# Designing a nanobody against a Streptomyces multiprotein-bridging factor 1 family protein

The target is a multiprotein-bridging factor 1 family protein from Streptomyces.

Target sequence: MTEEQARGLGEYIKRLRESKGRGVRELARWSGLDAEVILRLESGHARHPRLDTLSSLASALEITLVDMLAESGQTTACGVPCIAAHLRQCYGHLPESVIREVEERVHRAASENDGVQQDLPPQQT

Starting nanobody, numbered sequentially rather than by an antibody scheme: EVQLVESGGGLVQAGESLRLSCAASGSDSDFHFMGWYRQPPGKQREGVAAIFIGGTTNYAESVKGRFAISKANAKNTVYLQMNSLRPEDTAVYYCKVISLVAPYWGQGTQVTVSS

Nothing here was tested at the bench: all structures and changes in binding are computed predictions.

## CDR2 and the end of CDR3

Problem: With the starting nanobody as the reference, what does I53P do in CDR2?

Solution: The variant is predicted to bind far more weakly, and cannot be placed reliably on the target. The binder's Ile53 rests against target Ser56, Ser59 and Tyr91, with a backbone hydrogen bond to Ser59. Proline has no amide hydrogen and restricts the backbone, so it may disrupt that bond or the loop's shape.

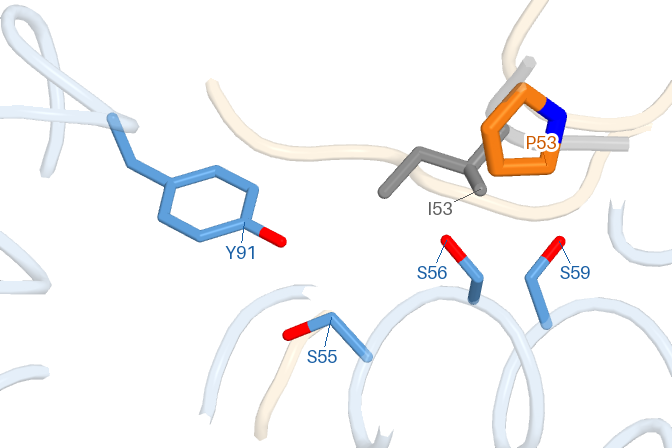
I53P laid onto the earlier pose near target Ser55, Ser56, Ser59 and Tyr91, with the old side chain gray, the new one orange and target residues blue. Only one of the repeated predictions is pictured each time, with dashes for its possible hydrogen bonds; some don't hold up in repeat predictions, and the text doesn't count them.

Problem: How does P103K, at the end of CDR3, compare?

Solution: Computed binding goes up. Pro103 only grazes target Thr64, whereas lysine hydrogen-bonds to the backbone of target Glu62. A long, flexible donor plausibly suits this acidic spot, even though the binder's Ile53 loses touch with target Tyr91. P103K joins the reference.

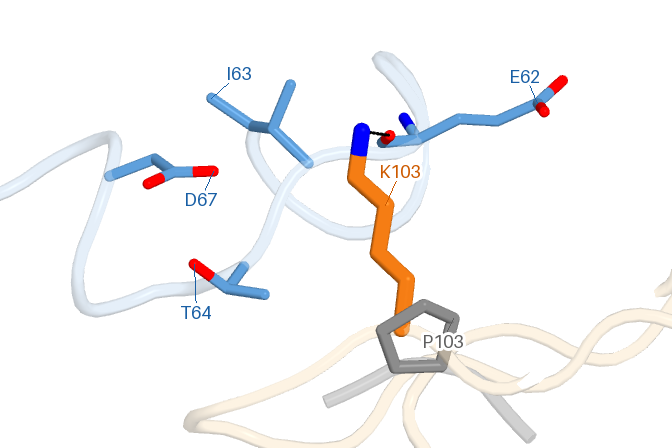
P103K with target Glu62, Ile63, Thr64 and Asp67.

Problem: What happens with F52H in CDR2?

Solution: The modelled interaction is about as strong as before. Like phenylalanine, histidine lies against target Trp30 and Ala60, and it adds a hydrogen bond to the backbone of Ser59. Meanwhile the binder's Thr56 trades its hydrogen bond to the Trp30 backbone for simple packing, so gain and loss may cancel. Phe52 stays.

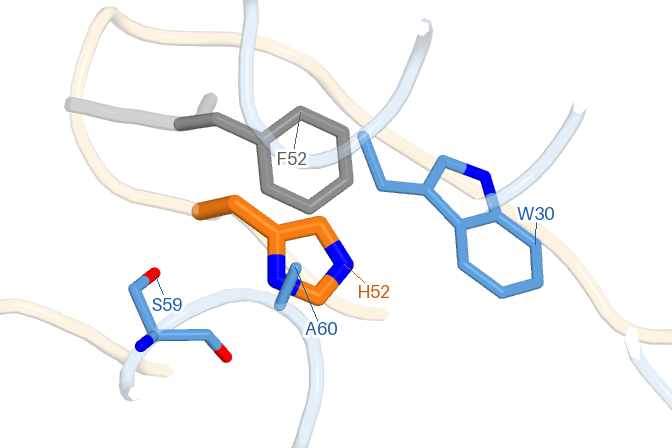
F52H with target Trp30, Ser59 and Ala60.

Problem: And F52K at the same position?

Solution: This variant is expected to be a weaker binder. Lysine touches target Ser59 but gives up Trp30 and Ala60, and the binder's Thr56 loses its hydrogen bond amid other small rearrangements. A charged chain is probably a poor replacement for a ring on this nonpolar patch, and the reference is unchanged.

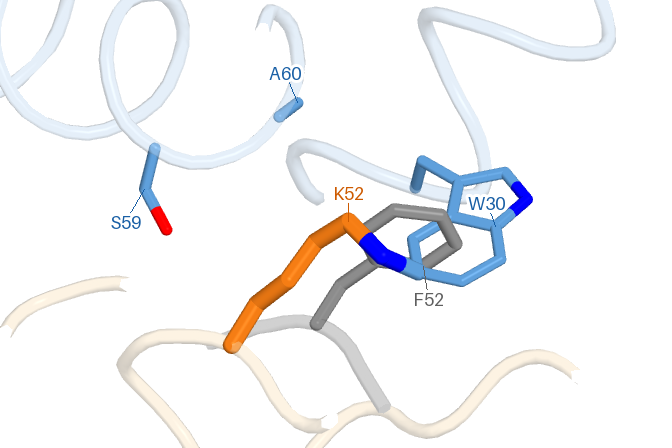
F52K with target Trp30, Ser59 and Ala60.

## CDR3 and the Trp30 patch

Problem: What is the effect of K96P at the base of CDR3?

Solution: The calculation strongly disfavors it and finds no dependable binding arrangement. The binder's Lys96 forms a salt bridge with target Glu62. Proline removes the charge and may also distort the strand leading into the loop, two effects this trial cannot separate. Lys96 is retained.

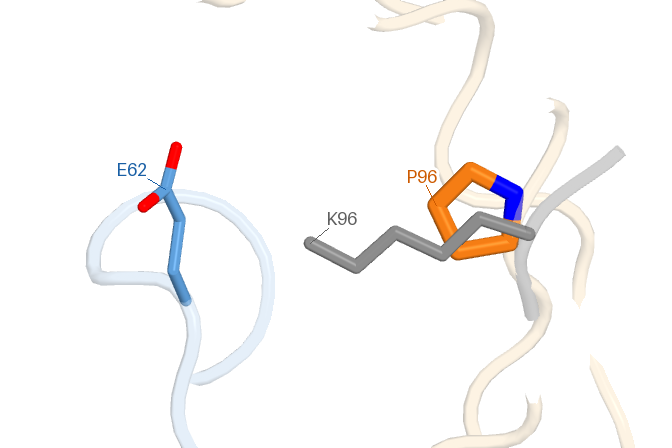
K96P with target Glu62.

Problem: How does the design respond to V101Q in CDR3?

Solution: Computed binding hardly moves. The binder's Val101 sits against target Val66, Glu101 and Val102, and its backbone hydrogen-bonds to Arg105. Glutamine keeps Val66, reaches Val98 and hydrogen-bonds to Ser97 and Glu101 on the target, but loses Val102 and Arg105. This mixed surface seems to accept either chemistry, and valine stays.

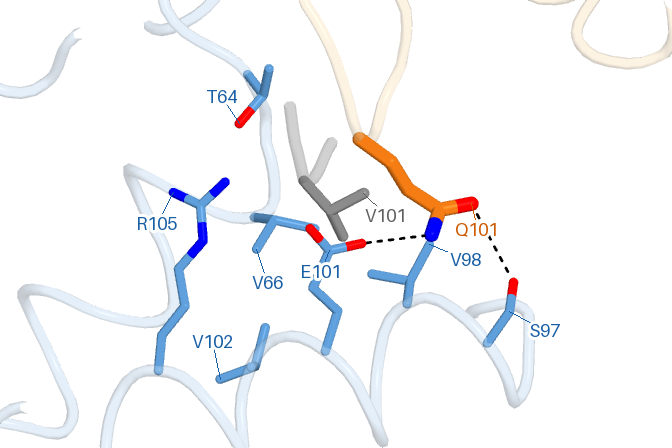
V101Q with target Thr64, Val66, Ser97, Val98, Glu101, Val102 and Arg105.

Problem: What do F52M and N58D do together in CDR2?

Solution: The pair is predicted to bind about as tightly as the reference. Methionine preserves the phenylalanine's contacts with target Trp30 and Ala60 and adds Ser59. Aspartate stays against Trp30, as asparagine does, and forms a salt bridge with target Arg29, while the binder's Thr56 loses its hydrogen bond. The new charge pair brings no net gain in this combination, and neither substitution is kept.

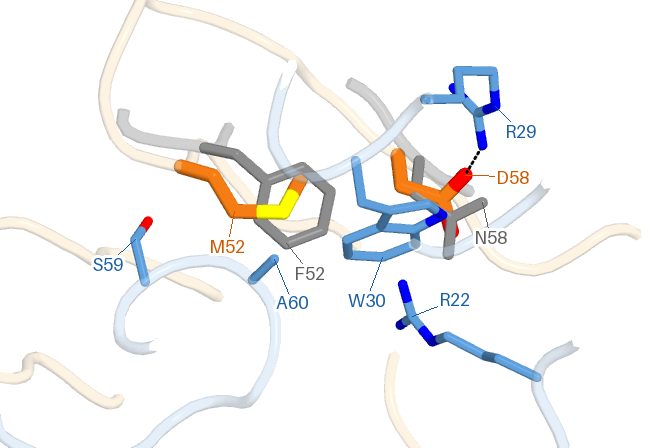
F52M and N58D with target Arg22, Arg29, Trp30, Ser59 and Ala60.

Problem: What does A102I do in CDR3?

Solution: The modelled interaction gets much weaker, leaving no trustworthy complex. The binder's Ala102 only brushes target Thr64 and Arg105, so lost contacts hardly explain this. Isoleucine branches right beside the backbone, which might disturb the loop's conformation. The substitution is dropped.

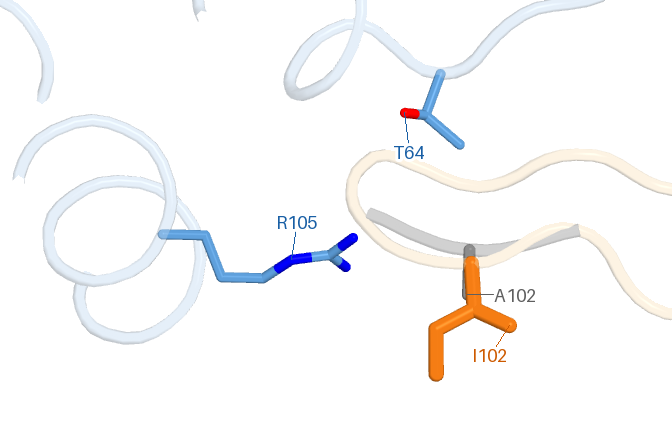
A102I laid onto the earlier pose near target Thr64 and Arg105.

Problem: How does T56F in CDR2 fare when paired with A102Y in CDR3?

Solution: The calculation has no real preference between this variant and the reference. Phenylalanine replaces threonine's hydrogen bond to the target's Trp30 backbone with packing across Trp30, Ser31 and Gly32. Tyrosine goes beyond alanine's light contacts, hydrogen-bonding to target Glu101 and leaning on Arg105.

The binder's Val101 loses its bond to Arg105, while framework Arg45 and Trp105 reach target Leu120. Neither substitution is carried forward, but the fit of tyrosine suggests that bulk alone was not isoleucine's problem at position 102.

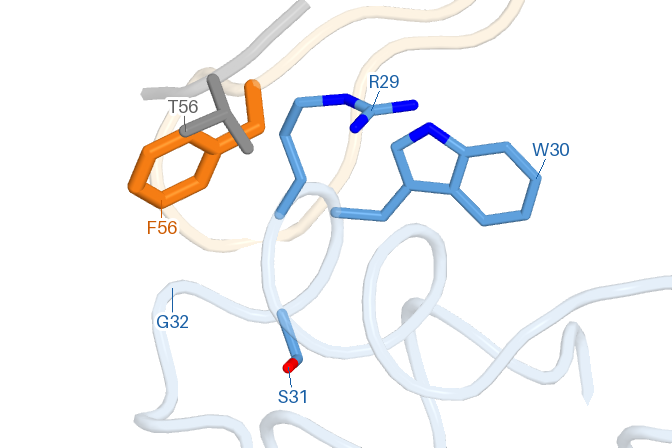
T56F with target Arg29, Trp30, Ser31 and Gly32.

## Around Glu62 and Trp30

Problem: What happens with K96A at the base of CDR3?

Solution: Computed binding drops sharply. Alanine cannot form lysine's salt bridge to target Glu62 and makes no lasting contact of its own. The nanobody shifts, and its His32 loses target Ala58 and Ser59 as other residues move onto Ser59. Since alanine is much gentler on a backbone than proline, the charge pair itself probably anchors the pose. Lys96 stays.

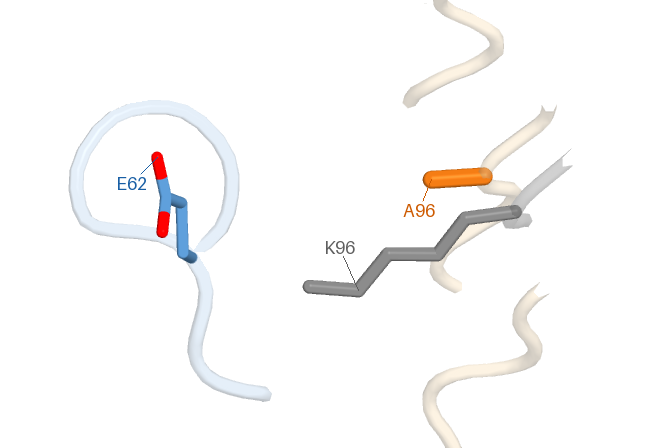
K96A with target Glu62.

Problem: How does F33Q in CDR1 compare with the reference?

Solution: It is expected to be a far weaker binder, with no well-defined position on the target. The binder's Phe33 lies against target Glu62. Its ring may hold that glutamate in place or support the neighboring loops, which a flexible polar chain would do less well. Phenylalanine is kept.

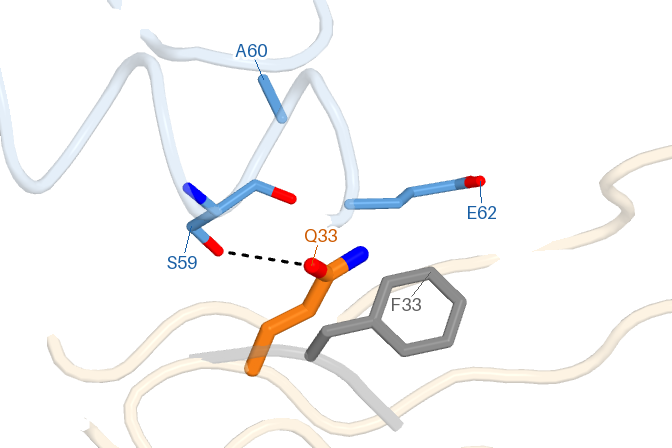
F33Q with target Ser59, Ala60 and Glu62.

Problem: What does T56I do in CDR2?

Solution: The variant is predicted to bind more tightly. Threonine's hydrogen bond to the backbone of target Trp30 gives way to isoleucine packing against that residue. The binder's Asp30 also gains contact with target Tyr91, and its Leu100 with target Leu87.

A compact nonpolar group appears to suit the tryptophan. Phenylalanine brought no gain here, though its pairing with A102Y clouds the comparison. T56I enters the reference alongside P103K.

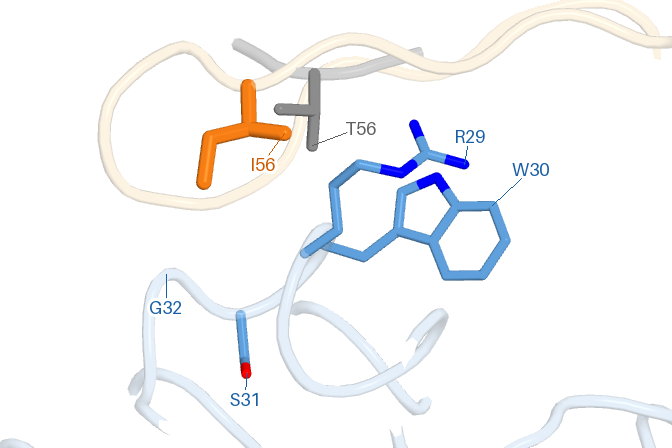
T56I with target Arg29, Trp30, Ser31 and Gly32.

Problem: What comes of combining S27V in CDR1 with I98Y in CDR3?

Solution: The combination is heavily disfavored by the calculation, which yields no credible complex. The binder's Ser27 has no persistent target contact, while its Ile98 nestles against target Glu62 and Thr64. Tyrosine could crowd that site, but valine could also alter CDR1, so the cause is unresolved. Both are discarded.

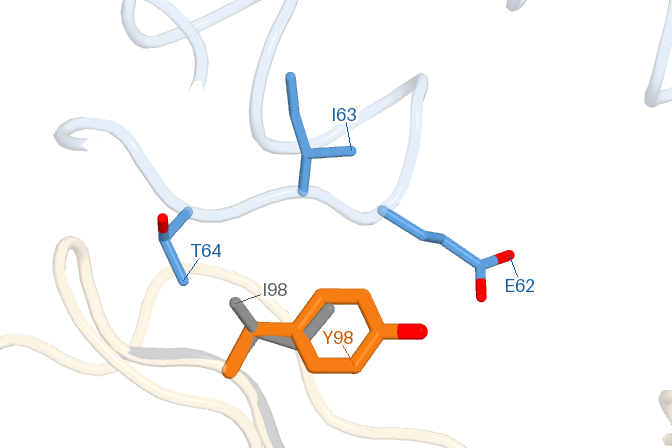
I98Y laid onto the earlier pose near target Glu62, Ile63 and Thr64.

## Ser59 and the CDR3 loop

Problem: How does I53H fare in CDR2?

Solution: Predicted binding is essentially unchanged. Histidine gives up isoleucine's packing against target Ser56 and Ser59 but keeps the backbone hydrogen bond to Ser59, and the binder's Asp30 leaves target Tyr91. Set beside the proline result, this suggests that the backbone matters more than the side chain here. Ile53 remains.

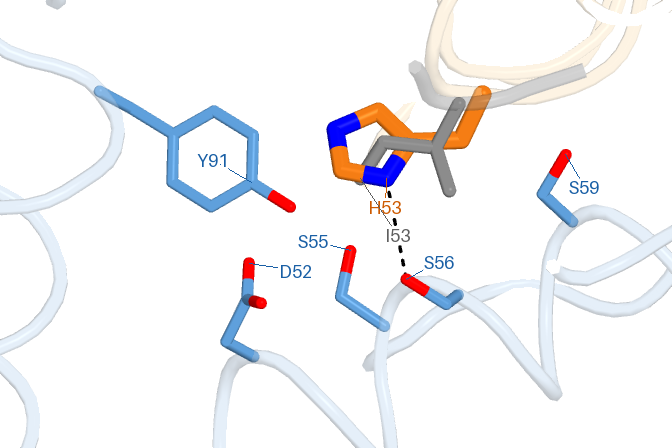
I53H with target Asp52, Ser55, Ser56, Ser59 and Tyr91.

Problem: What do H32Q in CDR1 and L100T in CDR3 do together?

Solution: The modelled interaction gets stronger. Glutamine keeps histidine's backbone hydrogen bond to target Ser59, but sheds its packing against Ala58, Ser59 and Thr64 and its bond to the Ile63 backbone. Threonine preserves leucine's backbone pairing with target Leu65 and Val66 and still touches Leu65, while releasing Leu87, Tyr91 and Leu94.

The local contacts thus thin out, which does not explain the gain. It may arise in the framework, where the binder's Arg45 now meets target Leu120 and its Trp105 hydrogen-bonds to target Asp119. Neither substitution can be credited alone, and both join the reference.

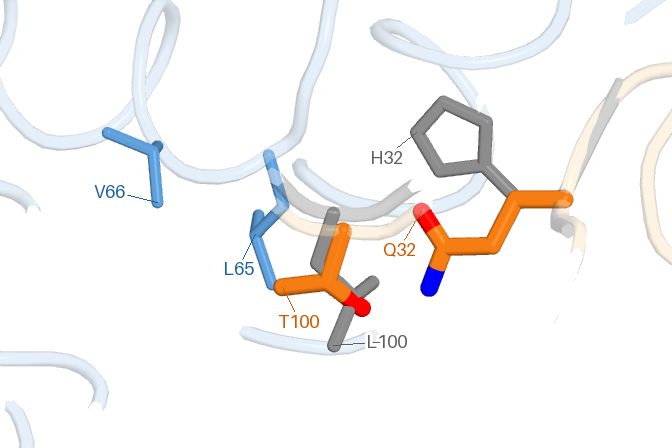
L100T and H32Q with target Leu65 and Val66, the old binder laid onto the new pose.

Problem: What follows from Q32N in CDR1 together with V101G in CDR3?

Solution: Computed binding holds roughly level. Asparagine retains glutamine's backbone bond to target Ser59 and also rests against that residue. Glycine loses valine's packing with target Val66 and Glu101 and its backbone bond to Arg105, merely skimming the surface, and the binder's Trp105 loses its bond to target Asp119. Those contacts may be dispensable, or asparagine may compensate. The reference stands.

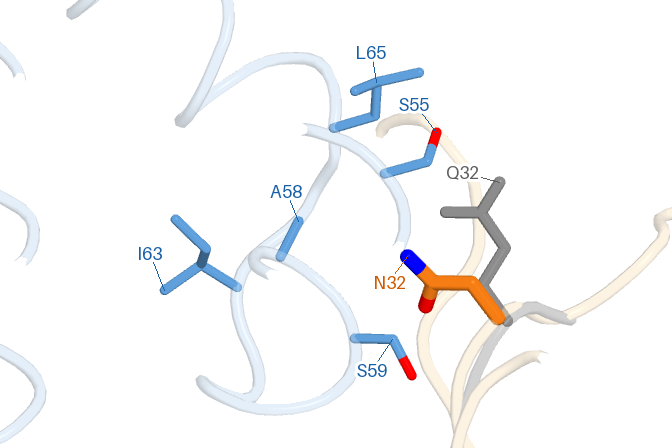
Q32N with target Ser55, Ala58, Ser59, Ile63 and Leu65.

Problem: What does A102H do in CDR3?

Solution: The variant is expected to bind much like the reference. Histidine, like alanine, makes only glancing contact with target Thr64, although the binder's Thr100 picks up target Val98. There is evidently room for a ring but little for it to grip, so alanine stays.

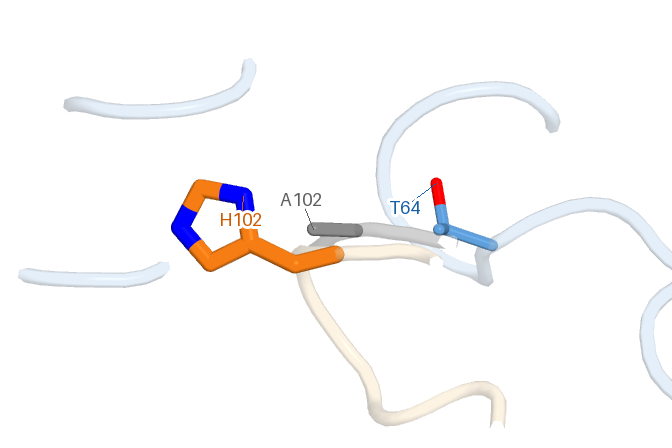
A102H with target Thr64.

## What this target wants from a binder

The best design overall carries H32Q, T56I, L100T and P103K. It is predicted to bind far more tightly than the starting nanobody, and its interface is modelled with confidence.

Final sequence: EVQLVESGGGLVQAGESLRLSCAASGSDSDFQFMGWYRQPPGKQREGVAAIFIGGITNYAESVKGRFAISKANAKNTVYLQMNSLRPEDTAVYYCKVISTVAKYWGQGTQVTVSS

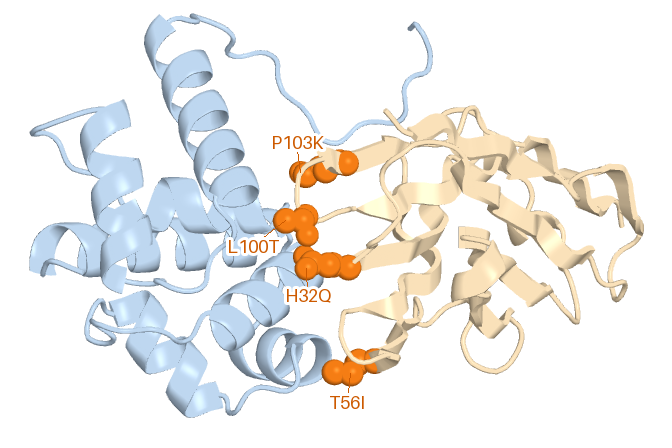
The whole final complex, with the target pale blue, the binder pale orange and side chains that differ from the start as orange spheres.

The predictions favor a binder built around target Glu62. The binder's Lys96 forms a salt bridge with it, Tyr37 hydrogen-bonds to it, Lys103 reaches its backbone, and Phe33 and Ile98 flank it. Both lysines and the ring at position 33 are worth keeping, as is the isoleucine at 98, although that was never changed alone.

At target Trp30 and Ala60, the calculation prefers a ring or a nonpolar chain at binder position 52 and isoleucine at 56. Backbone hydrogen bonds run from binder positions 32 and 53 to target Ser59, and from position 100 to target Leu65 and Val66. The side chains at these positions, and at 101, appear to have some freedom. Framework Arg45, Tyr94 and Trp105 meet the target's Asp119 to Pro122 stretch, with Lys96 also pairing with Asp119, but no trial tests those framework residues directly.

The predictions argue against proline at binder position 53, losing the lysine at 96, glutamine at 33, lysine at 52, isoleucine at 102, and S27V combined with I98Y. They also show that an extra hydrogen bond or salt bridge need not improve computed binding, especially when another is lost nearby.